# Nanobody mutations at a Dysgonomas surface antigen

A loop tyrosine stood out on the target, an opacity protein-like surface antigen from Dysgonomas: the starting nanobody met it with framework, CDR2 and CDR3 residues. All structures and binding outcomes here were computed, not measured.

Target: MKKGFLFIILISAITSNAFTQENKNSLQANVLYGSKIETVGFGLTFNLTGQKHEFSPSANFFLPKSGFKVTEINLDYHRLYGIKDRIKIFPIIGLALSNWNGDYVEDKTTKFGLNLGLGGRYNIDDRFHAGFQYKYSVMSNSGSQSAPMLTIGYKL

Starting binder: QVQLVESGGGLVQAGGSLKVSCAASGRTFSNDPMAWFRQAPGKEREFVSGILFDDLKLYADSVKGRFTISRDNTKNTVSLQMDSLKPEDTAVYYCAAARRLGPDIPAPYEYDYWGQGTQVTVSS

Predicted structure:
């Protein structure tokens, strides 16, 4: 009920504080593979990028497998390290909500978890970047999994 | 050789409870799909319940809230606790297992191994 409003406030506060002229926010498309569910997912990330710090809310949707669907919402933190002109690498720590739904699934299978991972990003030009992330989500009961992810982003 | 052996079937009064168990041998199914199907006389074999990786549990609508599936990996056993039994639950109950996760878990053709079945009879 009030959770959507609080989320909007948090996103607004993050965007206000992270604004820099040298580091552009970006909208990112994700393609990922969930190692536990054994299917491909697609999603979007909004990168709120500062000089050293990046906050990346995302939503990912895995293709249906075996009568169920998985939806994942993340809020990830990246500590950015530039190792070459166009290349940044970053550890990932974050929070996840995962919903496993389907015709035969038990009532409500929403799971809360922690994300740990590593990523790399290549700045293609002034408008685009591409990257790879490898994240492991540790969930509150079941469904912990690793998820390699390919990304392409558009700088705003 | 992989074998699945069901046990625990029998006669029970409506509203009663019964637990059926399936012991697997010849292969460990600790994270593989296992399921219970049932077949009443004159009907097709139907999915009842399944258990997948990380003990993700599935139930047919007709048994949700009444049946509970569980797995004991130390004994390589899957069990189905059946509560609030109805005469409509009368059937031969079959244990099934698969080597990998298939696209249509409720479909019998997704399962590689089957038990001989155990009769469950619910009297009114």
């Amino acid at each position: 009920m009030k959770k959507g409003f609080l989320f909007i406030i948090l996103i607004s506060a993050i965007t206000s504080n992270a604004f820099t002229q040298e580091n552009k926010n970006s909208l990112q498309a994700n393609v990922l593979y969930g190692s536990k569910i054994e299917t491909v997912g697609f999603g979007l990330t909004f990168n709120l990028t500062g000089q050293k710090h990046e906050f990346s809310p995302s939503a990912n949707f895995f293709l249906p497998k075996s009568g169920f669907k998985v939806t994942e919402i993340n809020l990830d933190y990246h500590r950015l390290y530039g190792i070459k002109d166009r290349i940044k690498i970053f550890p990932i720590i974050g929070l996840a909500l995962s919903n496993w739904n389907g015709d035969y699934v038990e009532d409500k299978t929403t799971k809360f978890g922690l994300n740990l991972g590593l990523g790399g990003r290549y700045n293609i030009d002034d408008r685009f970047h591409a990257g790879f992330q490898y994240k492991y989500s540790v969930m509150s009961n079941s469904g912990s999994q690793s998820a390699p992810m390919l990304t392409i982003g558009y700088k705003l | 050789q992989v074998q699945l052996v069901e046990s625990g079937g029998g006669l029970v009064q409506a509203g009663g409870s019964l637990k059926v168990s399936c012991a697997a041998s010849g292969r460990t199914f600790s994270n593989d799909p296992m399921a219970w199907f049932r077949q009443a006389p004159g009907k097709e074999r139907e999915f009842v319940s399944g258990i997948l990786f990380d003990d993700l549990k599935l139930y047919a609508d007709s048994v949700k809230g009444r049946f509970t599936i569980s797995r004991d990996n130390t004994k390589n056993t899957v069990s189905l606790q059946m509560d609030s039994l109805k005469p409509e639950d009368t059937a031969v109950y079959y244990c099934a297992a698969a080597r990998r996760l298939g696209p249509d878990i409720p479909a019998p053709y997704e399962y590689d191994y089957w038990g001989q079945g155990t009769q469950v009879t619910v009297s009114s």

Numbering is sequential along each chain, not by an antibody scheme. Besides that tyrosine, Y104, the target presented F68, W100 and K36 to CDR2, and S66 to CDR3.

## Round 1: L52→I

With L52→I in place, the binder was predicted to match the running best, the starting design, which was retained. Isoleucine at this CDR2 position packed against target F68, which leucine had only grazed. Binder D55 gained a hydrogen bond to target N141, while binder D54 lost its bonds to target K36 and G143.

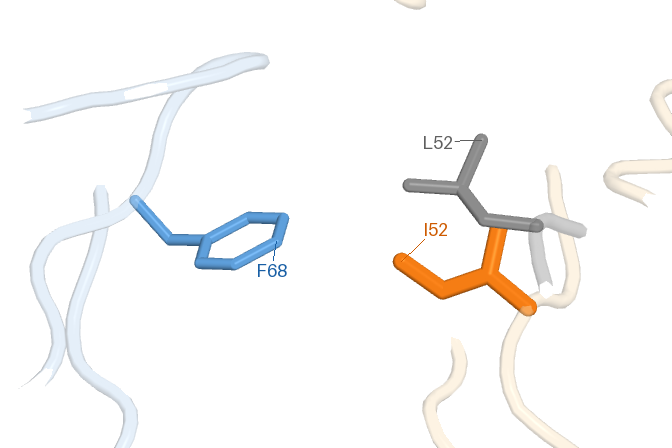
L52→I beside target F68, with the old side chain gray, the new one orange and the target blue. In every panel, a dashed line is a polar contact in that particular model; only those that persist from model to model count as bonds in the text.

## Round 2: L56→V + G102→Q

The predicted interaction between the target and the L56→V + G102→Q variant suffered. Binder L56 had rested on target F68 and W100, and the G102 backbone had bonded to target S66. The variant could not be placed reliably, leaving the cause unresolved.

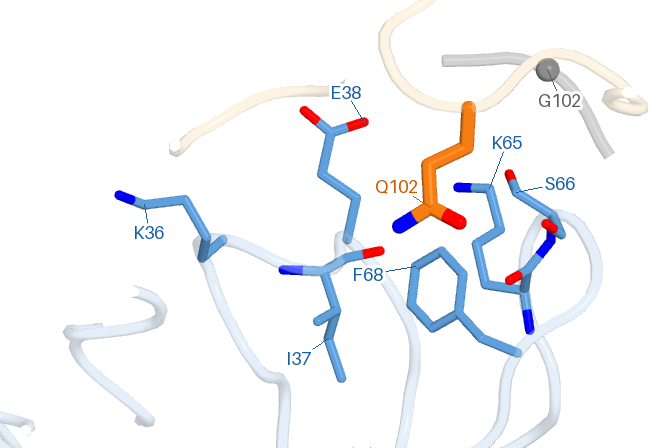
G102→Q, overlaid on the earlier pose, near target E38, K65, S66 and F68.

## Round 3: L58→Y + G102→S

Modelled binding after L58→Y + G102→S was reduced. Binder L58 had lain against target Y104 and V105, where a rigid ring may fit poorly. Without a dependable pose, however, the serine in CDR3 was equally suspect.

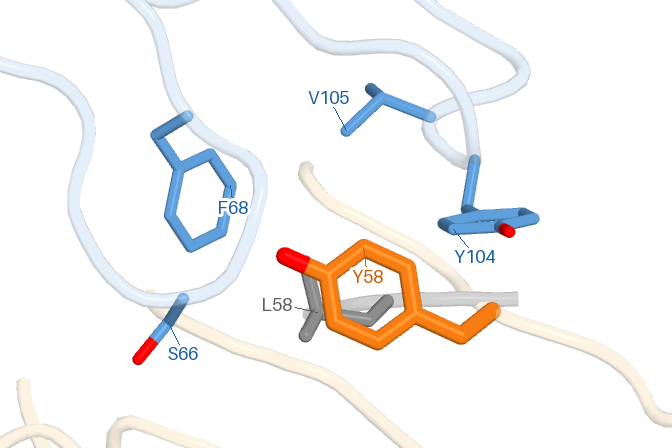
L58→Y with target S66, F68, Y104 and V105.

## Round 4: F53→P + E110→D

Following F53→P + E110→D, the complex was predicted to be less stable, and its geometry was uncertain. Binder F53 had packed against target K36, I37 and W100, whereas binder E110 had no steady contact, making the proline the likelier cause.

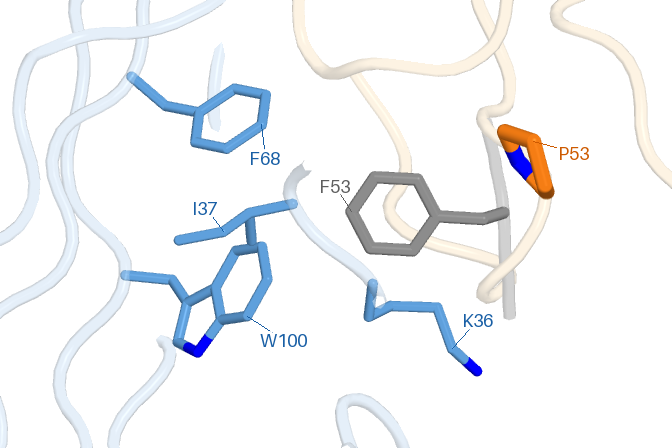
F53→P, overlaid on the earlier pose, with target K36, I37, F68 and W100.

## Round 5: L52→N + D104→W

Set against L52→N + D104→W, the running best was expected to remain the better binder. The original residues had only brushed target F68 and S66, respectively. No reliable pose emerged, so contacts did not explain the decline.

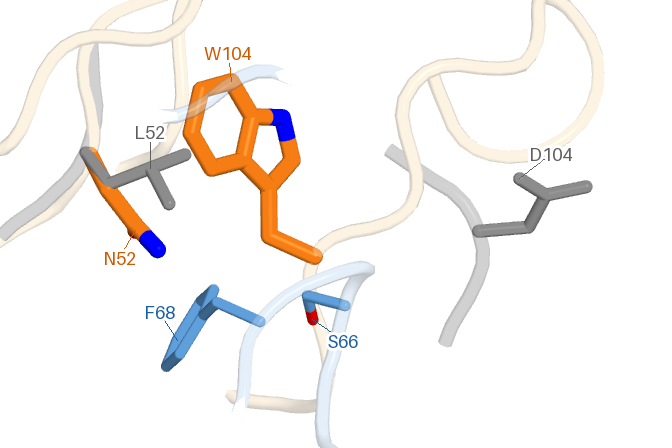
L52→N + D104→W, overlaid on the earlier pose, near target S66 and F68.

## Round 6: K57→W + Y59→N

With K57→W + Y59→N, the modelled association seemed to hold, and the running best stayed. Binder W57 paired backbones with target E106, while N59 kept the backbone bond to target Y104 and added a hydrogen bond to E106. These and other gains may have offset binder D54 losing its contacts.

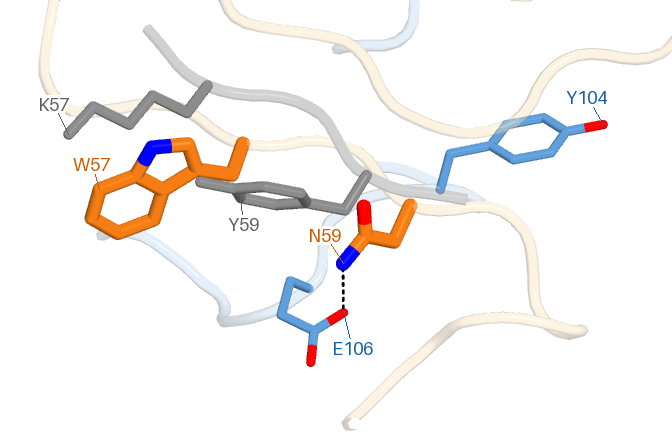
K57→W + Y59→N beside target Y104 and E106.

## Round 7: Y59→R + P106→I

With Y59→R + P106→I in place, the binder was predicted to outperform the running best and replaced it. Both positions kept their contacts with target Y104, and binder K64 let go of that loop, so contacts offered no clear explanation. Arginine's positive charge may have suited the acidic target residues D103 and E106, but neither mutation was isolated here.

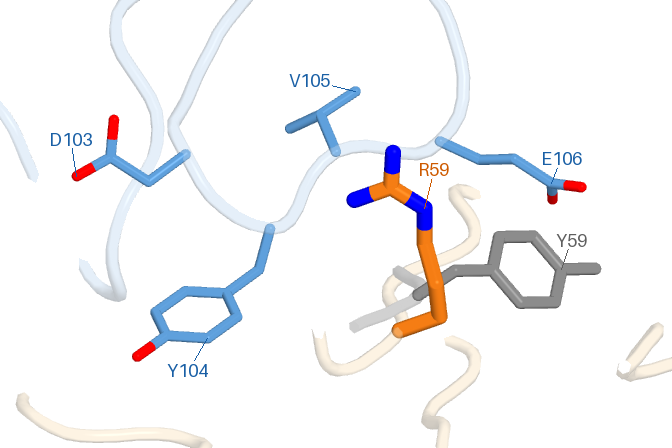
Y59→R with target D103, Y104, V105 and E106.

## Round 8: I106→K

The computed interaction between the target and the I106→K variant was essentially unaffected, and isoleucine was retained. Lysine also lay against target Y104, plausibly through its hydrocarbon stem, suggesting a tolerant position. Binder R59 gained a hydrogen bond to the target D103 backbone.

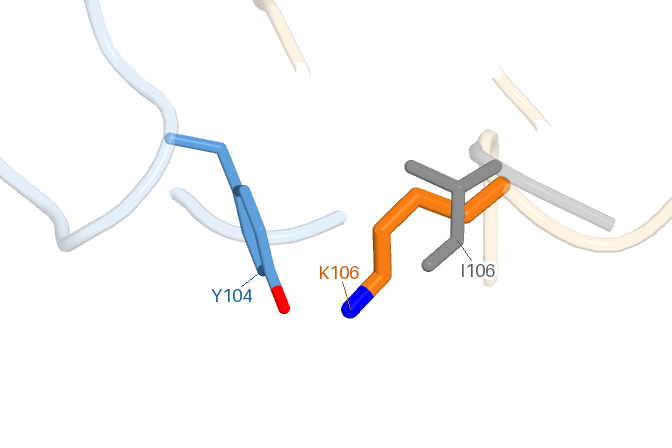
I106→K beside target Y104.

## Round 9: F53→K + L58→V

Predicted binding after F53→K + L58→V was reduced. Binder K53 formed a salt bridge with target E38 but gave up the ring's packing against target K36, I37, F68 and W100. Since binder V58 still touched target Y104 and V105, that lost packing was the more plausible cost.

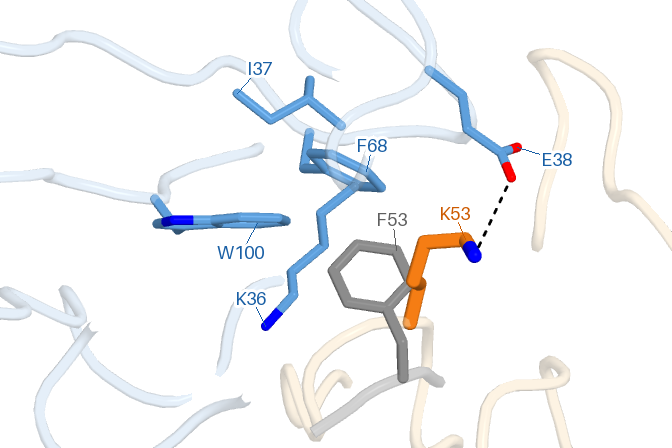
F53→K among target K36, I37, E38, F68 and W100.

## Round 10: L58→M

Following L58→M, the complex was predicted to be more stable, and the mutation was carried forward. Methionine kept leucine's contacts with target Y104 and V105 and also reached G67 and F68. Its longer, flexible side chain probably helped by bridging the two target loops. Binder R59 also bonded to the target D103 backbone.

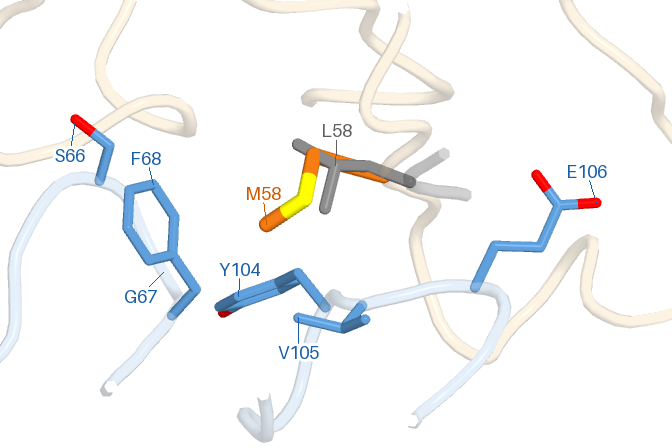
L58→M with target G67, F68, Y104 and V105.

## Round 11: G102→P

The G102→P variant was expected to outperform the running best as a binder, and took its place. Proline preserved the backbone bond to target S66 and may have stiffened CDR3 in a suitable shape. Binder L101 reached target E38 and binder D55 bonded to target S142, although binder D54 lost its contacts, including the salt bridge to target K36.

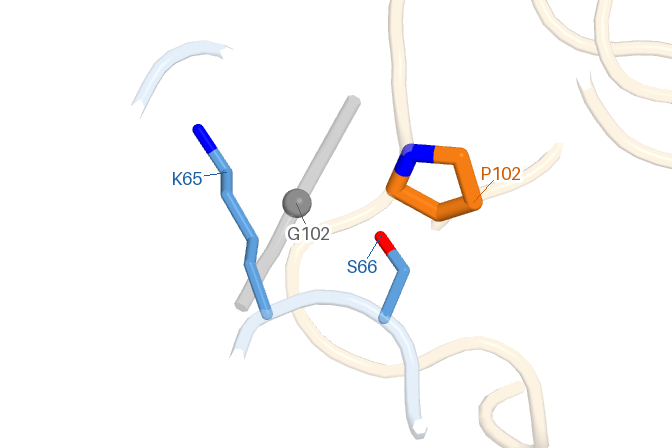
G102→P beside target K65 and S66.

## Round 12: F53→V + I105→V

With F53→V + I105→V, the modelled association deteriorated. Binder V53 touched target K36 and W100 but no longer I37 or F68, while binder V105 kept target S66 and added Y104. The D54 salt bridge to target K36 also returned, so the missing ring again seemed the likeliest cause.

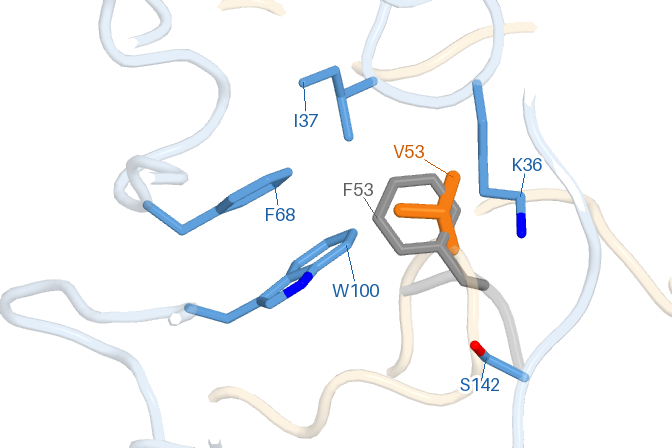
F53→V among target K36, I37, F68 and W100.

## Round 13: L56→M + R59→Y

With L56→M + R59→Y in place, the binder was predicted to underperform the running best. Methionine kept the packing against target F68 and W100 and added V105. Tyrosine lost arginine's hydrogen bond to the target D103 backbone, which binder K64 took up. The two effects could not be separated.

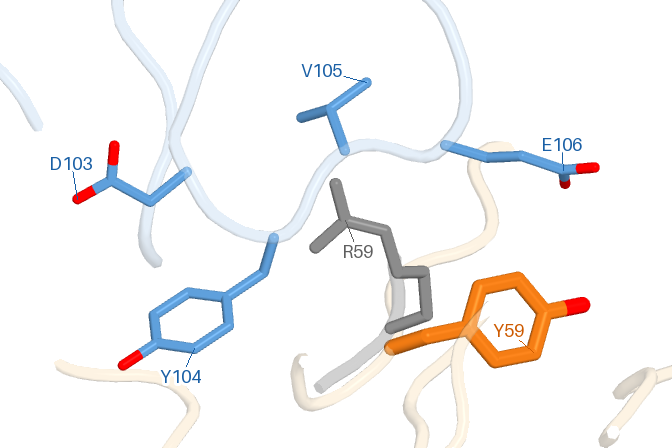
R59→Y with target D103, Y104, V105 and E106.

## Round 14: P103→A + I106→S

The predicted interaction between the target and the P103→A + I106→S variant benefited, making it the running best. Binder A103 kept the backbone pairing with target S66, and the small hydroxyl-bearing S106 exchanged packing on target Y104 for a hydrogen bond. Binder D54 regained its salt bridge to target K36, while D55 released target S142. Either mutation, or both, could have been responsible.

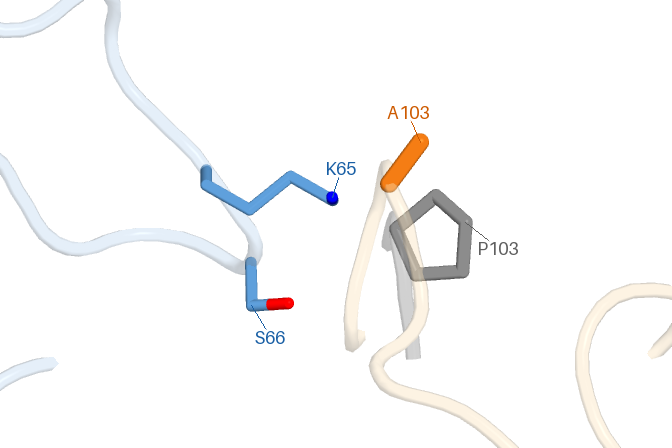
P103→A beside target K65 and S66.

## Round 15: R59→Y

Computed binding after R59→Y alone was greatly reduced. Tyrosine kept the backbone pairing with target Y104 but lost arginine's hydrogen bonds to the target backbone at D103 and V105. Binder K57 and M58 also lost hold of target E106 and V105, respectively. Arginine, with its several hydrogen-bond donors, apparently secured this whole stretch of CDR2.

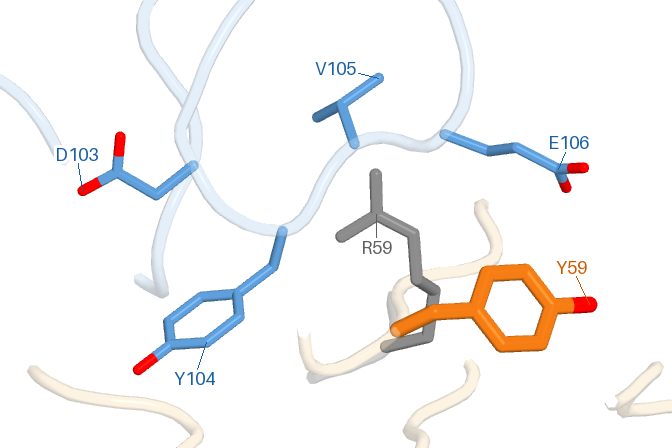
R59→Y against target D103, Y104, V105 and E106.

## Round 16: K57→T

Following K57→T, the modelled complex was less stable. Threonine kept the backbone pairing with target E106 and replaced lysine's packing there with a hydrogen bond. Lost length or charge may have mattered, although the tryptophan tolerated in round 6's pair suggested that charge was not always needed.

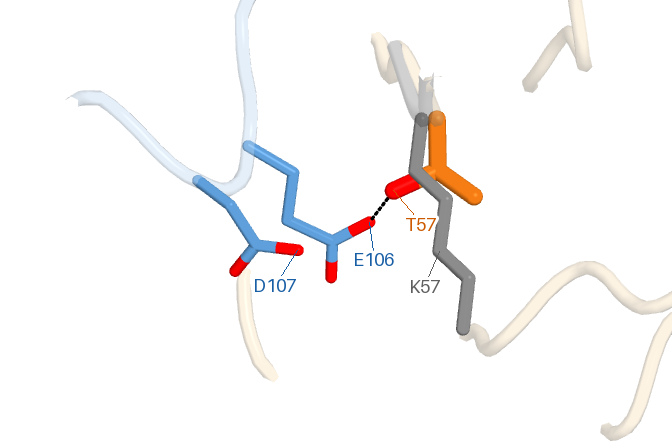
K57→T beside target E106 and D107.

## Round 17: L52→F

Compared with the L52→F variant, the running best was expected to bind better. The larger ring touched target S66 as well as F68, but binder D54 lost its bonds to target K36 and G143. Similar losses had been tolerated in rounds 1, 6 and 11, so contacts alone did not explain the result.

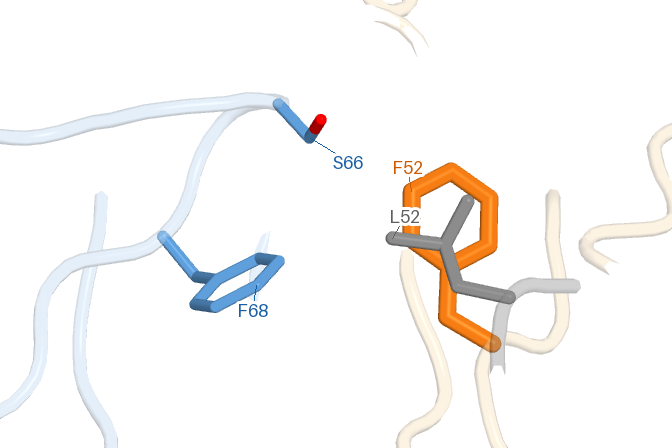
L52→F beside target S66 and F68.

## Round 18: L56→M + K57→T

With L56→M + K57→T, the predicted association deteriorated. Methionine covered target F68 and W100 as leucine had. Threonine hydrogen-bonded to target E106 but lost both the packing and the backbone pairing there. Given round 16, K57→T may have been enough to cause the decline.

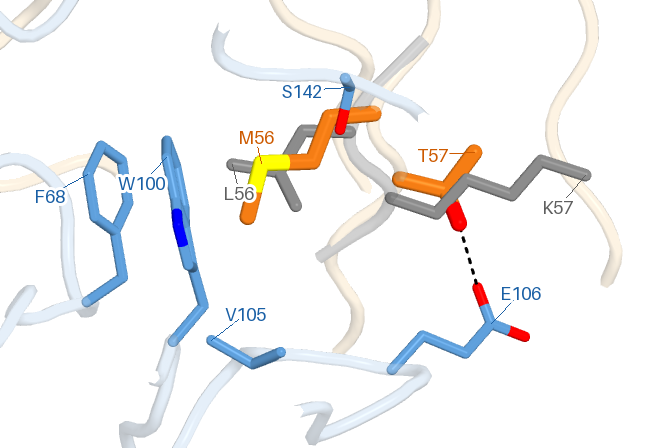
L56→M + K57→T with target F68, W100, V105 and E106.

## The final design and what the target favored

The best design overall came from round 14 and was predicted to bind far better than the start. It carried L58→M + Y59→R + G102→P + P103→A + P106→S, and its interface was modelled with confidence.

Final binder: QVQLVESGGGLVQAGGSLKVSCAASGRTFSNDPMAWFRQAPGKEREFVSGILFDDLKMRADSVKGRFTISRDNTKNTVSLQMDSLKPEDTAVYYCAAARRLPADISAPYEYDYWGQGTQVTVSS

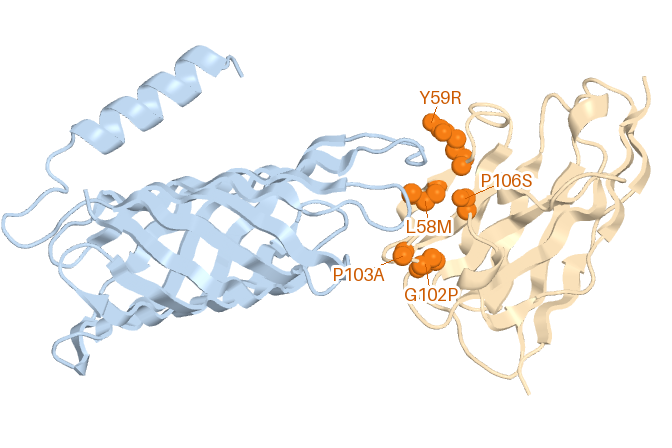
The final complex, with the target pale blue, the binder pale orange and side chains that differ from the start as orange spheres.

The predictions favored a CDR2 that combined hydrophobic packing with a polar grip on the target's D103–E106 loop. Aromatic F53 and aliphatic L56 covered target F68 and W100, and flexible M58 spanned target F68 and Y104. The long side chain of binder K57 lay along target E106, while R59, whose replacement caused the largest predicted loss, bonded to that loop's backbone.

In CDR3, they favored backbone bonds to target S66, with proline at binder position 102. Binder position 106 accepted varied side chains against target Y104, with serine favored in combination with A103. The changes to avoid were tyrosine at binder position 59, threonine at 57 and phenylalanine at 52, along with, on the evidence of paired mutations, removal of the ring at 53.